Target, a periplasmic protein from Prevotella: MKKIVLTMVALLSMNLAYAGSGIAAPADEAKVYDMSVNYRKLGMCLGLDYDQMDAVEMIHKRFCDDMMEAAAAEKDKQEELLQKAVLRDLRYMRAVLDQRQYRKYQQLLNVTLRNRGLIK

Starting binder, a nanobody of 122 residues: QVQLQESGGGLVQAGGSLRLSCAASGNVLFPRRAGWYRQAPGKEREFVAGIDFFGATNYADSVKGRFTISRDNAKNTVYLQMNSLKPEDTAVYYCAVRTGRSSSSRGSYDYWGQGTQVTVSS

Predicted structure:
Amino acid sequence: MKKIVLTMVALLSMNLAYAGSGIAAPADEAKVYDMSVNYRKLGMCLGLDYDQMDAVEMIHKRFCDDMMEAAAAEKDKQEELLQKAVLRDLRYMRAVLDQRQYRKYQQLLNVTLRNRGLIK
Amino acid sequence: QVQLQESGGGLVQAGGSLRLSCAASGNVLFPRRAGWYRQAPGKEREFVAGIDFFGATNYADSVKGRFTISRDNAKNTVYLQMNSLKPEDTAVYYCAVRTGRSSSSRGSYDYWGQGTQVTVSS
């Protein structure tokens, strides 16, 4: 559990500094929405087989696009778009992951979003 | 291996409707794209409709507005709703899918069904 969480945090971003900063330019604000990840490490962390690896990469790239759309939206719409992006991602992942893999994915995603200050 | 089974074909009068289904079994896990093709006697097989994993669709000009492709990822099933059928739609309809495993080509389909006959009488 700890090794998986530490690996995921290391994979996802160098830009956690936003958690402590004041007002920044829109591009800097957008960086906390960047969900880019090393898919080989994610696959190893979740225990994915070859077909699951391919599907998870496809789904997660779509999620990354949805999150960047949320980042580019008006401030008062960003939370709604973020929530929609997360729910869509989880729905797609549930179709391709087994129950244990899905729970791990949810845990990793929730930790990432909290660390980025995007959810409580 | 992947097995695709089409159903829902049959005889229908012009102006009528049919719904084709394509159920995938075996290792069709997470197909990136699914589609329908058709082949009338003496003609080349032609594209009808395609849909990707996320629901984005495309159609042949001859069926736009009349046919709707959809999918249910949980059931691993693809559908083709065919409305306002014309005698020219008479053909064997084939389901096809592309997985992420076997090809880097965007236009390639890896697995094909055996086909289901659709006959539209005037």

The site is helical. The target's Asp51, Gln52, Asp54 and Glu57 form a polar, acidic stretch, while its Ala55, Met58, Ile59, Tyr92, Ala95 and Val96 offer a largely hydrophobic surface alongside Arg62. Numbering runs sequentially along each chain and follows no antibody scheme. All structures and outcomes here are computed rather than measured, so real binding may differ.

At the start, binder Phe53 and Phe54 in CDR2 cover the hydrophobic surface. In CDR1, Phe30 rests on target Asp51, Gln52, Ala55 and Val96, and Arg32 forms a salt bridge with target Asp54. Arg101 in CDR3 pairs with target Asp51. Each round modifies the baseline, meaning the best design so far.

Round 1. Phe30→His + Phe53→Tyr is predicted to be strongly unfavorable for binding. In the baseline both rings touch target Val96, and Phe53 also lies against target Met58, Ile59 and Tyr92. The variant cannot be placed reliably, so its contacts are unknown. Both substitutions add polar groups, which may be costly to bury here, and neither is kept.

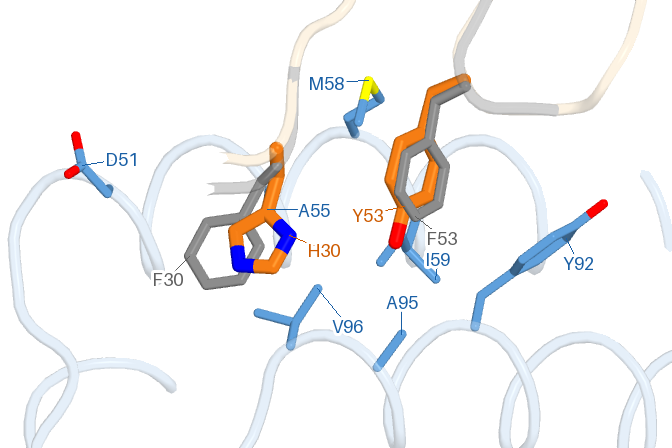
Phe30→His and Phe53→Tyr, with old side chains gray, new ones orange and target residues, including Asp51, Met58, Tyr92 and Val96, blue. The close-ups each come from a single predicted structure, whose polar contacts are dashed; some don't hold up in repeat predictions, and the text doesn't count them.

Round 2. With Leu29→Val + Thr57→Ala + Gly107→Asp in place, the binder is predicted to outbind the baseline. None of these positions, one in each CDR, holds a steady target contact before or after. Binder Arg101, however, trades its salt bridge with target Asp51 for bridges with Asp54 and Glu57, and leans against Asp54. An indirect improvement in charge pairing may explain the gain, though no single substitution can be credited. All three enter the baseline.

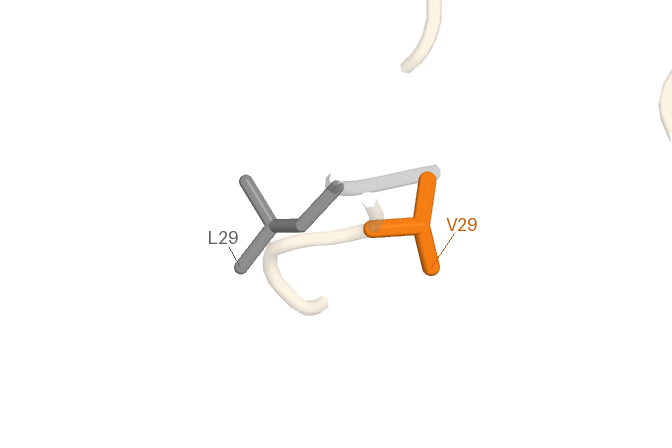
Leu29→Val, with no target residue near enough to be drawn.

Round 3. The binder with Arg32→Ile + Phe54→Ile + Arg101→Lys is expected to bind far less avidly than the baseline. Both arginines normally pair with target Asp54, while binder Phe54 sits against target Met58, Ile59, Arg62 and Tyr92. No trustworthy complex emerges. Losing a charge at 32, a broad ring at 54 or arginine's spread of hydrogen-bond donors at 101 could each contribute. The baseline stands.

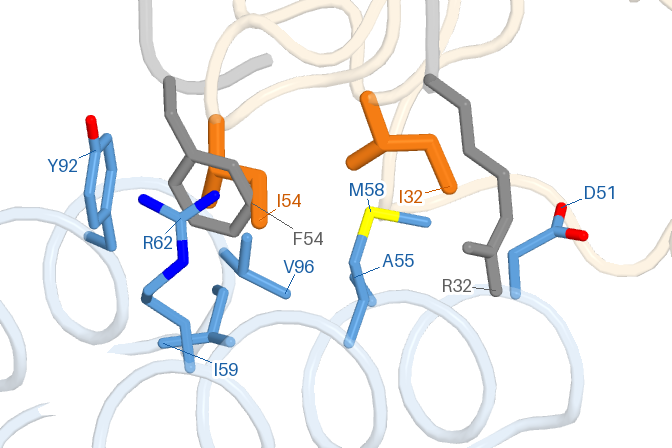
Arg32→Ile and Phe54→Ile, with target residues including Met58, Ile59, Arg62 and Tyr92.

Round 4. Applied to this binder, Phe53→Arg + Phe54→Met + Arg101→Ala is predicted to be highly detrimental to binding. Both CDR2 rings leave target Met58, Ile59 and Tyr92, and alanine cannot maintain the salt bridges from 101. The new arrangement is uncertain, but a charge at 53 probably suits that nonpolar surface poorly. The set is dropped.

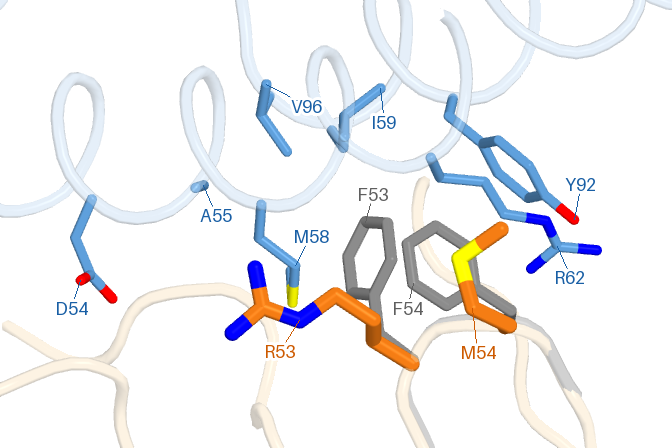
Phe53→Arg and Phe54→Met laid onto the baseline's pose, near target Met58, Ile59, Arg62, Tyr92 and Val96.

Round 5. Arg32→Lys + Arg101→Gln is computed to be very unfavorable for binding. Binder Lys32 keeps both the salt bridge with target Asp54 and the contact with Met58. Binder Gln101 still touches target Asp54, but a hydrogen bond to it replaces the salt bridges with Asp54 and Glu57. Less positive charge facing the acidic stretch is a plausible cause, although lysine may carry its own cost. The baseline is unchanged.

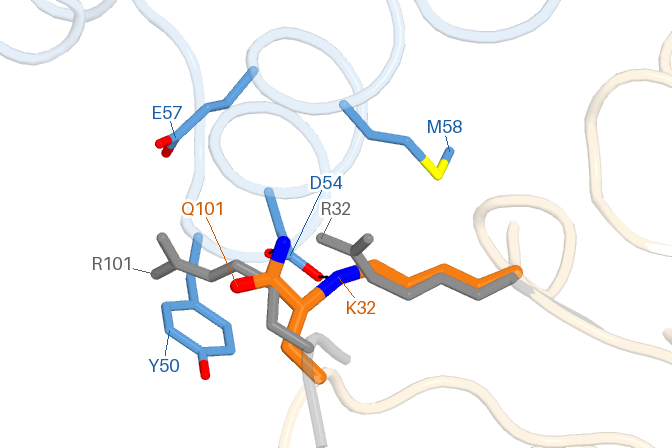
Arg32→Lys and Arg101→Gln beside target Tyr50, Asp54, Glu57 and Met58.

Round 6. With Ala56→Ser + Arg106→Pro in place, the modelled binder appears to roughly match the baseline. Neither position, in CDR2 and CDR3 respectively, steadily engages the target in either form. Binder Arg101 stops leaning on target Asp54 but retains its salt bridges, which may be why little changes. The pair is not carried forward.

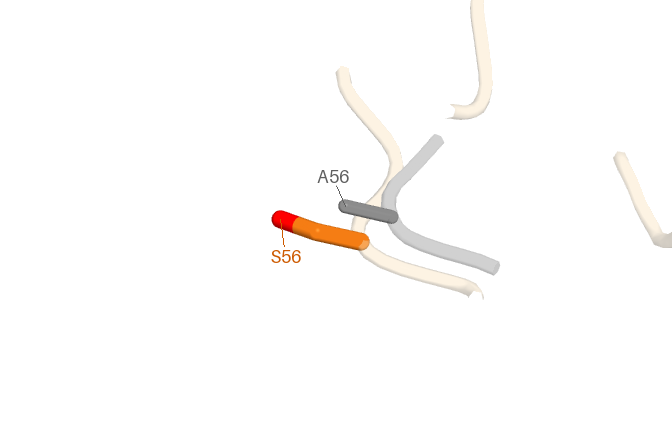
Ala56→Ser, with no target residue within drawing distance.

Round 7. The binder with Arg32→Asn + Gly100→Ala is expected to bind much less avidly than the baseline. Short, neutral asparagine cannot reproduce the salt bridge from Arg32 to target Asp54 and may not reach Met58. Binder Gly100 only grazes target Asp54, but alanine could restrict the CDR3 backbone. Without a reliable complex, both explanations remain open. The baseline stays.

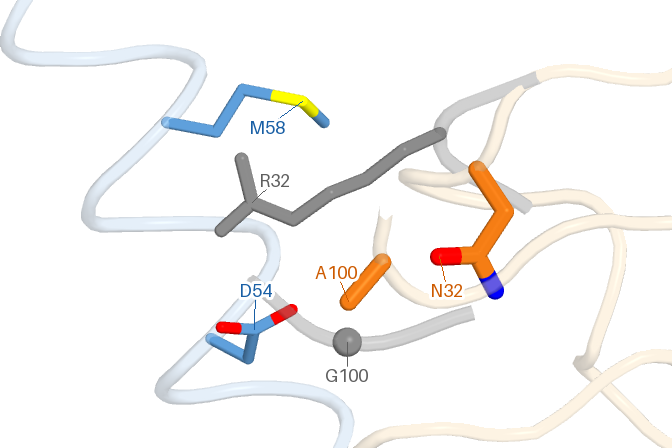
Arg32→Asn and Gly100→Ala superimposed on the baseline's pose, with target Asp54 and Met58.

Round 8. Val28→Ile + Arg32→Pro is predicted to be severely detrimental to binding. Binder Val28 merely brushes target Asp51, whereas Arg32 engages target Asp54 and Met58. Proline removes the charge and may distort CDR1, though the variant has no dependable placement to confirm this. Both substitutions are discarded.

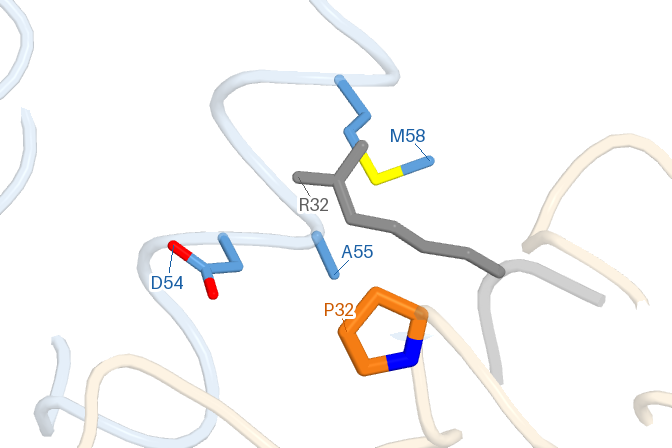
Arg32→Pro next to target Asp54, Ala55 and Met58.

Round 9. Gly100→Arg + Arg101→Gln is computed to be about neutral for binding. Position 101 loses its salt bridges and now only skims target Asp54. Binder Arg100 lightly touches target Asp51 as well as the Asp54 that glycine grazed. These faint contacts do not explain the tolerance. The new arginine may compensate by keeping CDR3 positive near the acidic stretch, or the loss in round 5 may owe more to Lys32. The baseline is retained.

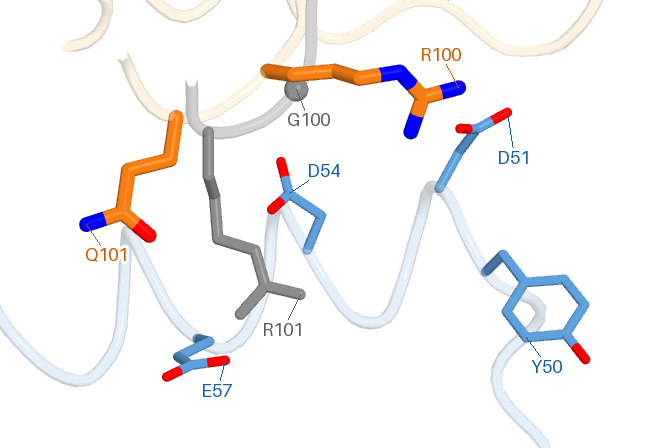
Gly100→Arg and Arg101→Gln with target Tyr50, Asp51, Asp54 and Glu57.

Round 10. With Phe54→Leu + Gly100→Ala + Arg101→Tyr in place, the binder is predicted to fall far short of the baseline. Leucine lacks the flat face that binder Phe54 presents to target Met58, Ile59, Arg62 and Tyr92. The charge at 101 also goes, this time with no replacement next door. Either loss, or a stiffer backbone at 100, could explain why no convincing complex forms. Nothing is kept.

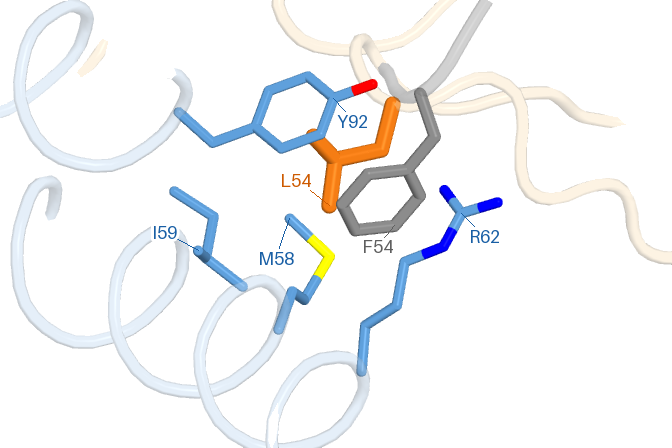
Phe54→Leu among target Met58, Ile59, Arg62 and Tyr92.

Round 11. The binder with Pro31→Ile + Ala56→Ser is expected to bind far more avidly than the baseline. Neither position has a steady target contact before or after, yet the CDR1 contacts shift. Binder Val29 settles on target Asp51 and Gln52. Binder Phe30 leaves those residues and Val96, and now lies against target Asp54, Ala55 and Met58. Replacing the rigid proline may let the loop seat better. Ser56 also appears in the neutral round 6, which hints at Ile31 without isolating it. Both substitutions join the baseline.

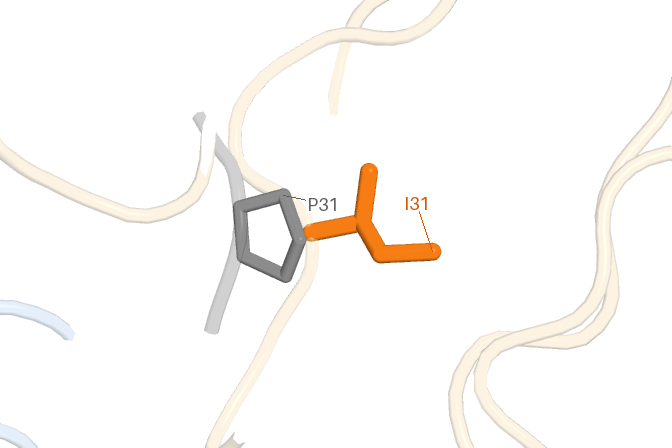
Pro31→Ile, with no target residue close enough to appear.

Round 12. Applied to this binder, Phe30→Met + Phe53→Ile is predicted to be strongly detrimental to binding. The substitutions remove one ring from target Asp54, Ala55 and Met58 and another from target Met58, Ile59, Tyr92 and Val96. The new contacts cannot be assigned. Both replacements are nonpolar, suggesting that hydrophobicity alone is insufficient at one or both positions. The baseline holds.

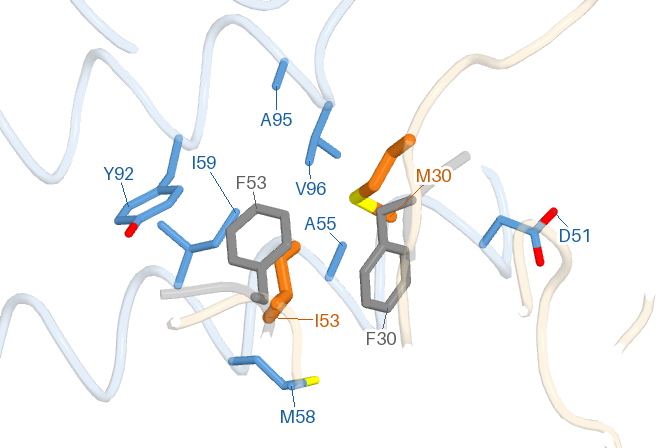
Phe30→Met and Phe53→Ile, with target residues including Ala55, Met58, Ile59, Tyr92 and Val96.

Round 13. Phe53→Ser + Phe54→Leu is modelled as highly unfavorable for binding. The two baseline rings share target Met58, Ile59 and Tyr92. A small polar serine and a branched leucine probably leave much of that surface uncovered, although the variant's position is unresolved. The pair is set aside.

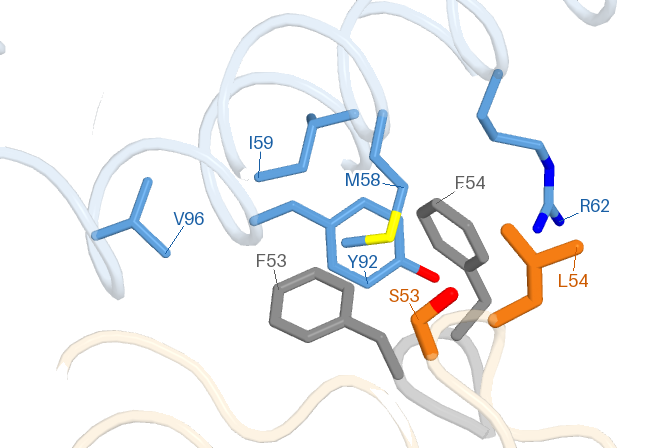
Phe53→Ser and Phe54→Leu overlaid on the baseline's pose, with target Met58, Ile59, Arg62, Tyr92 and Val96.

Round 14. With Phe30→Ala + Phe53→Val + Arg101→Lys in place, the binder is predicted to underperform the baseline by a wide margin. Two rings touching target Met58 give way to much smaller groups, and lysine may not span target Asp54 and Glu57 as arginine does. Lost packing is a reasonable guess, but there is no credible complex to inspect. None of the three is adopted.

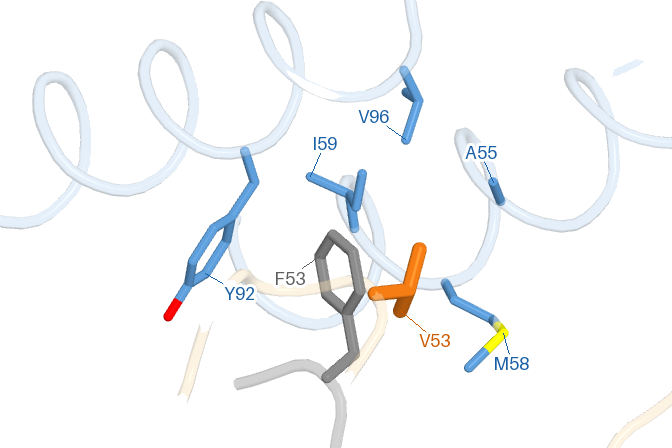
Phe53→Val beside target Ala55, Met58, Ile59, Tyr92 and Val96.

Round 15. The binder with Phe53→Met + Phe54→Lys is expected to bind far less avidly than the baseline. Flexible chains replace both rings on the hydrophobic surface, and the variant cannot be positioned with confidence. If it sat as before, lysine would bring a positive charge near target Arg62, possibly adding repulsion to poorer packing. The baseline remains.

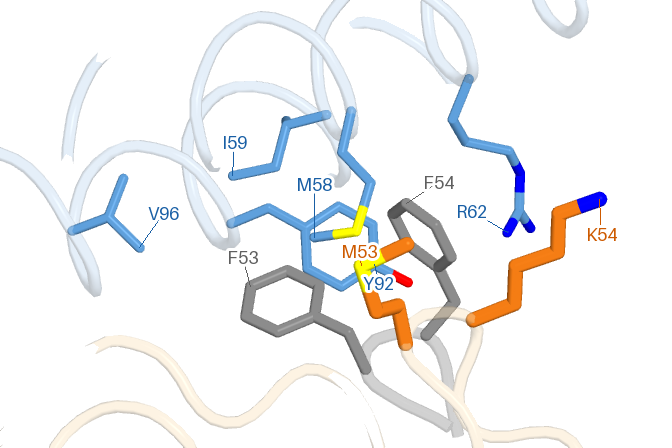
Phe53→Met and Phe54→Lys laid onto the baseline's pose, with target Met58, Ile59, Arg62, Tyr92 and Val96.

The best design overall comes from round 11 and carries Leu29→Val + Pro31→Ile + Ala56→Ser + Thr57→Ala + Gly107→Asp. It is predicted to bind far better than the starting nanobody, with moderate confidence in the modelled interface.

Final binder: QVQLQESGGGLVQAGGSLRLSCAASGNVVFIRRAGWYRQAPGKEREFVAGIDFFGSANYADSVKGRFTISRDNAKNTVYLQMNSLKPEDTAVYYCAVRTGRSSSSRDSYDYWGQGTQVTVSS

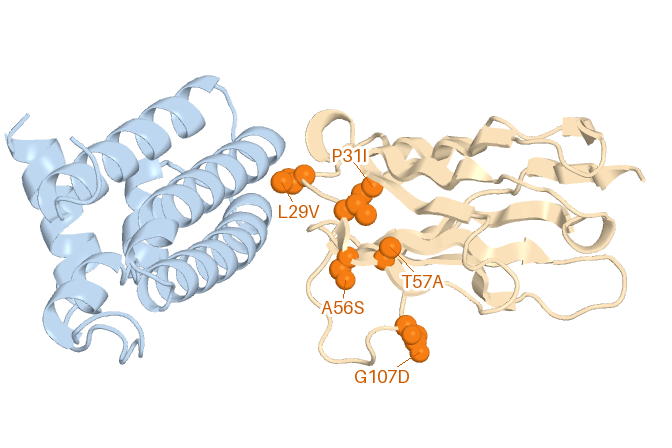
The whole final complex, with the target pale blue, the binder pale orange and side chains that differ from the start as orange spheres.

Against this target, the predictions favor aromatic packing beside positive charge. Binder Phe53 and Phe54 cover target Met58, Ile59 and Tyr92, extending to Val96 and Arg62 respectively. In CDR1, Phe30 adds a ring against target Asp54, Ala55 and Met58, and the compact Val29 meets target Asp51 and Gln52. Binder Arg32 pairs with target Asp54, and Arg101 with target Asp54 and Glu57, although glutamine at 101 is tolerated alongside arginine at 100.

The predictions argue against replacing Phe30, Arg32, Phe53 or Phe54. Every variant that does so fares far worse, even with similar side chains, though none of these substitutions is tested alone. They favor keeping those anchors and varying loop positions that lack steady target contact, where substitutions appear to adjust how the anchors sit.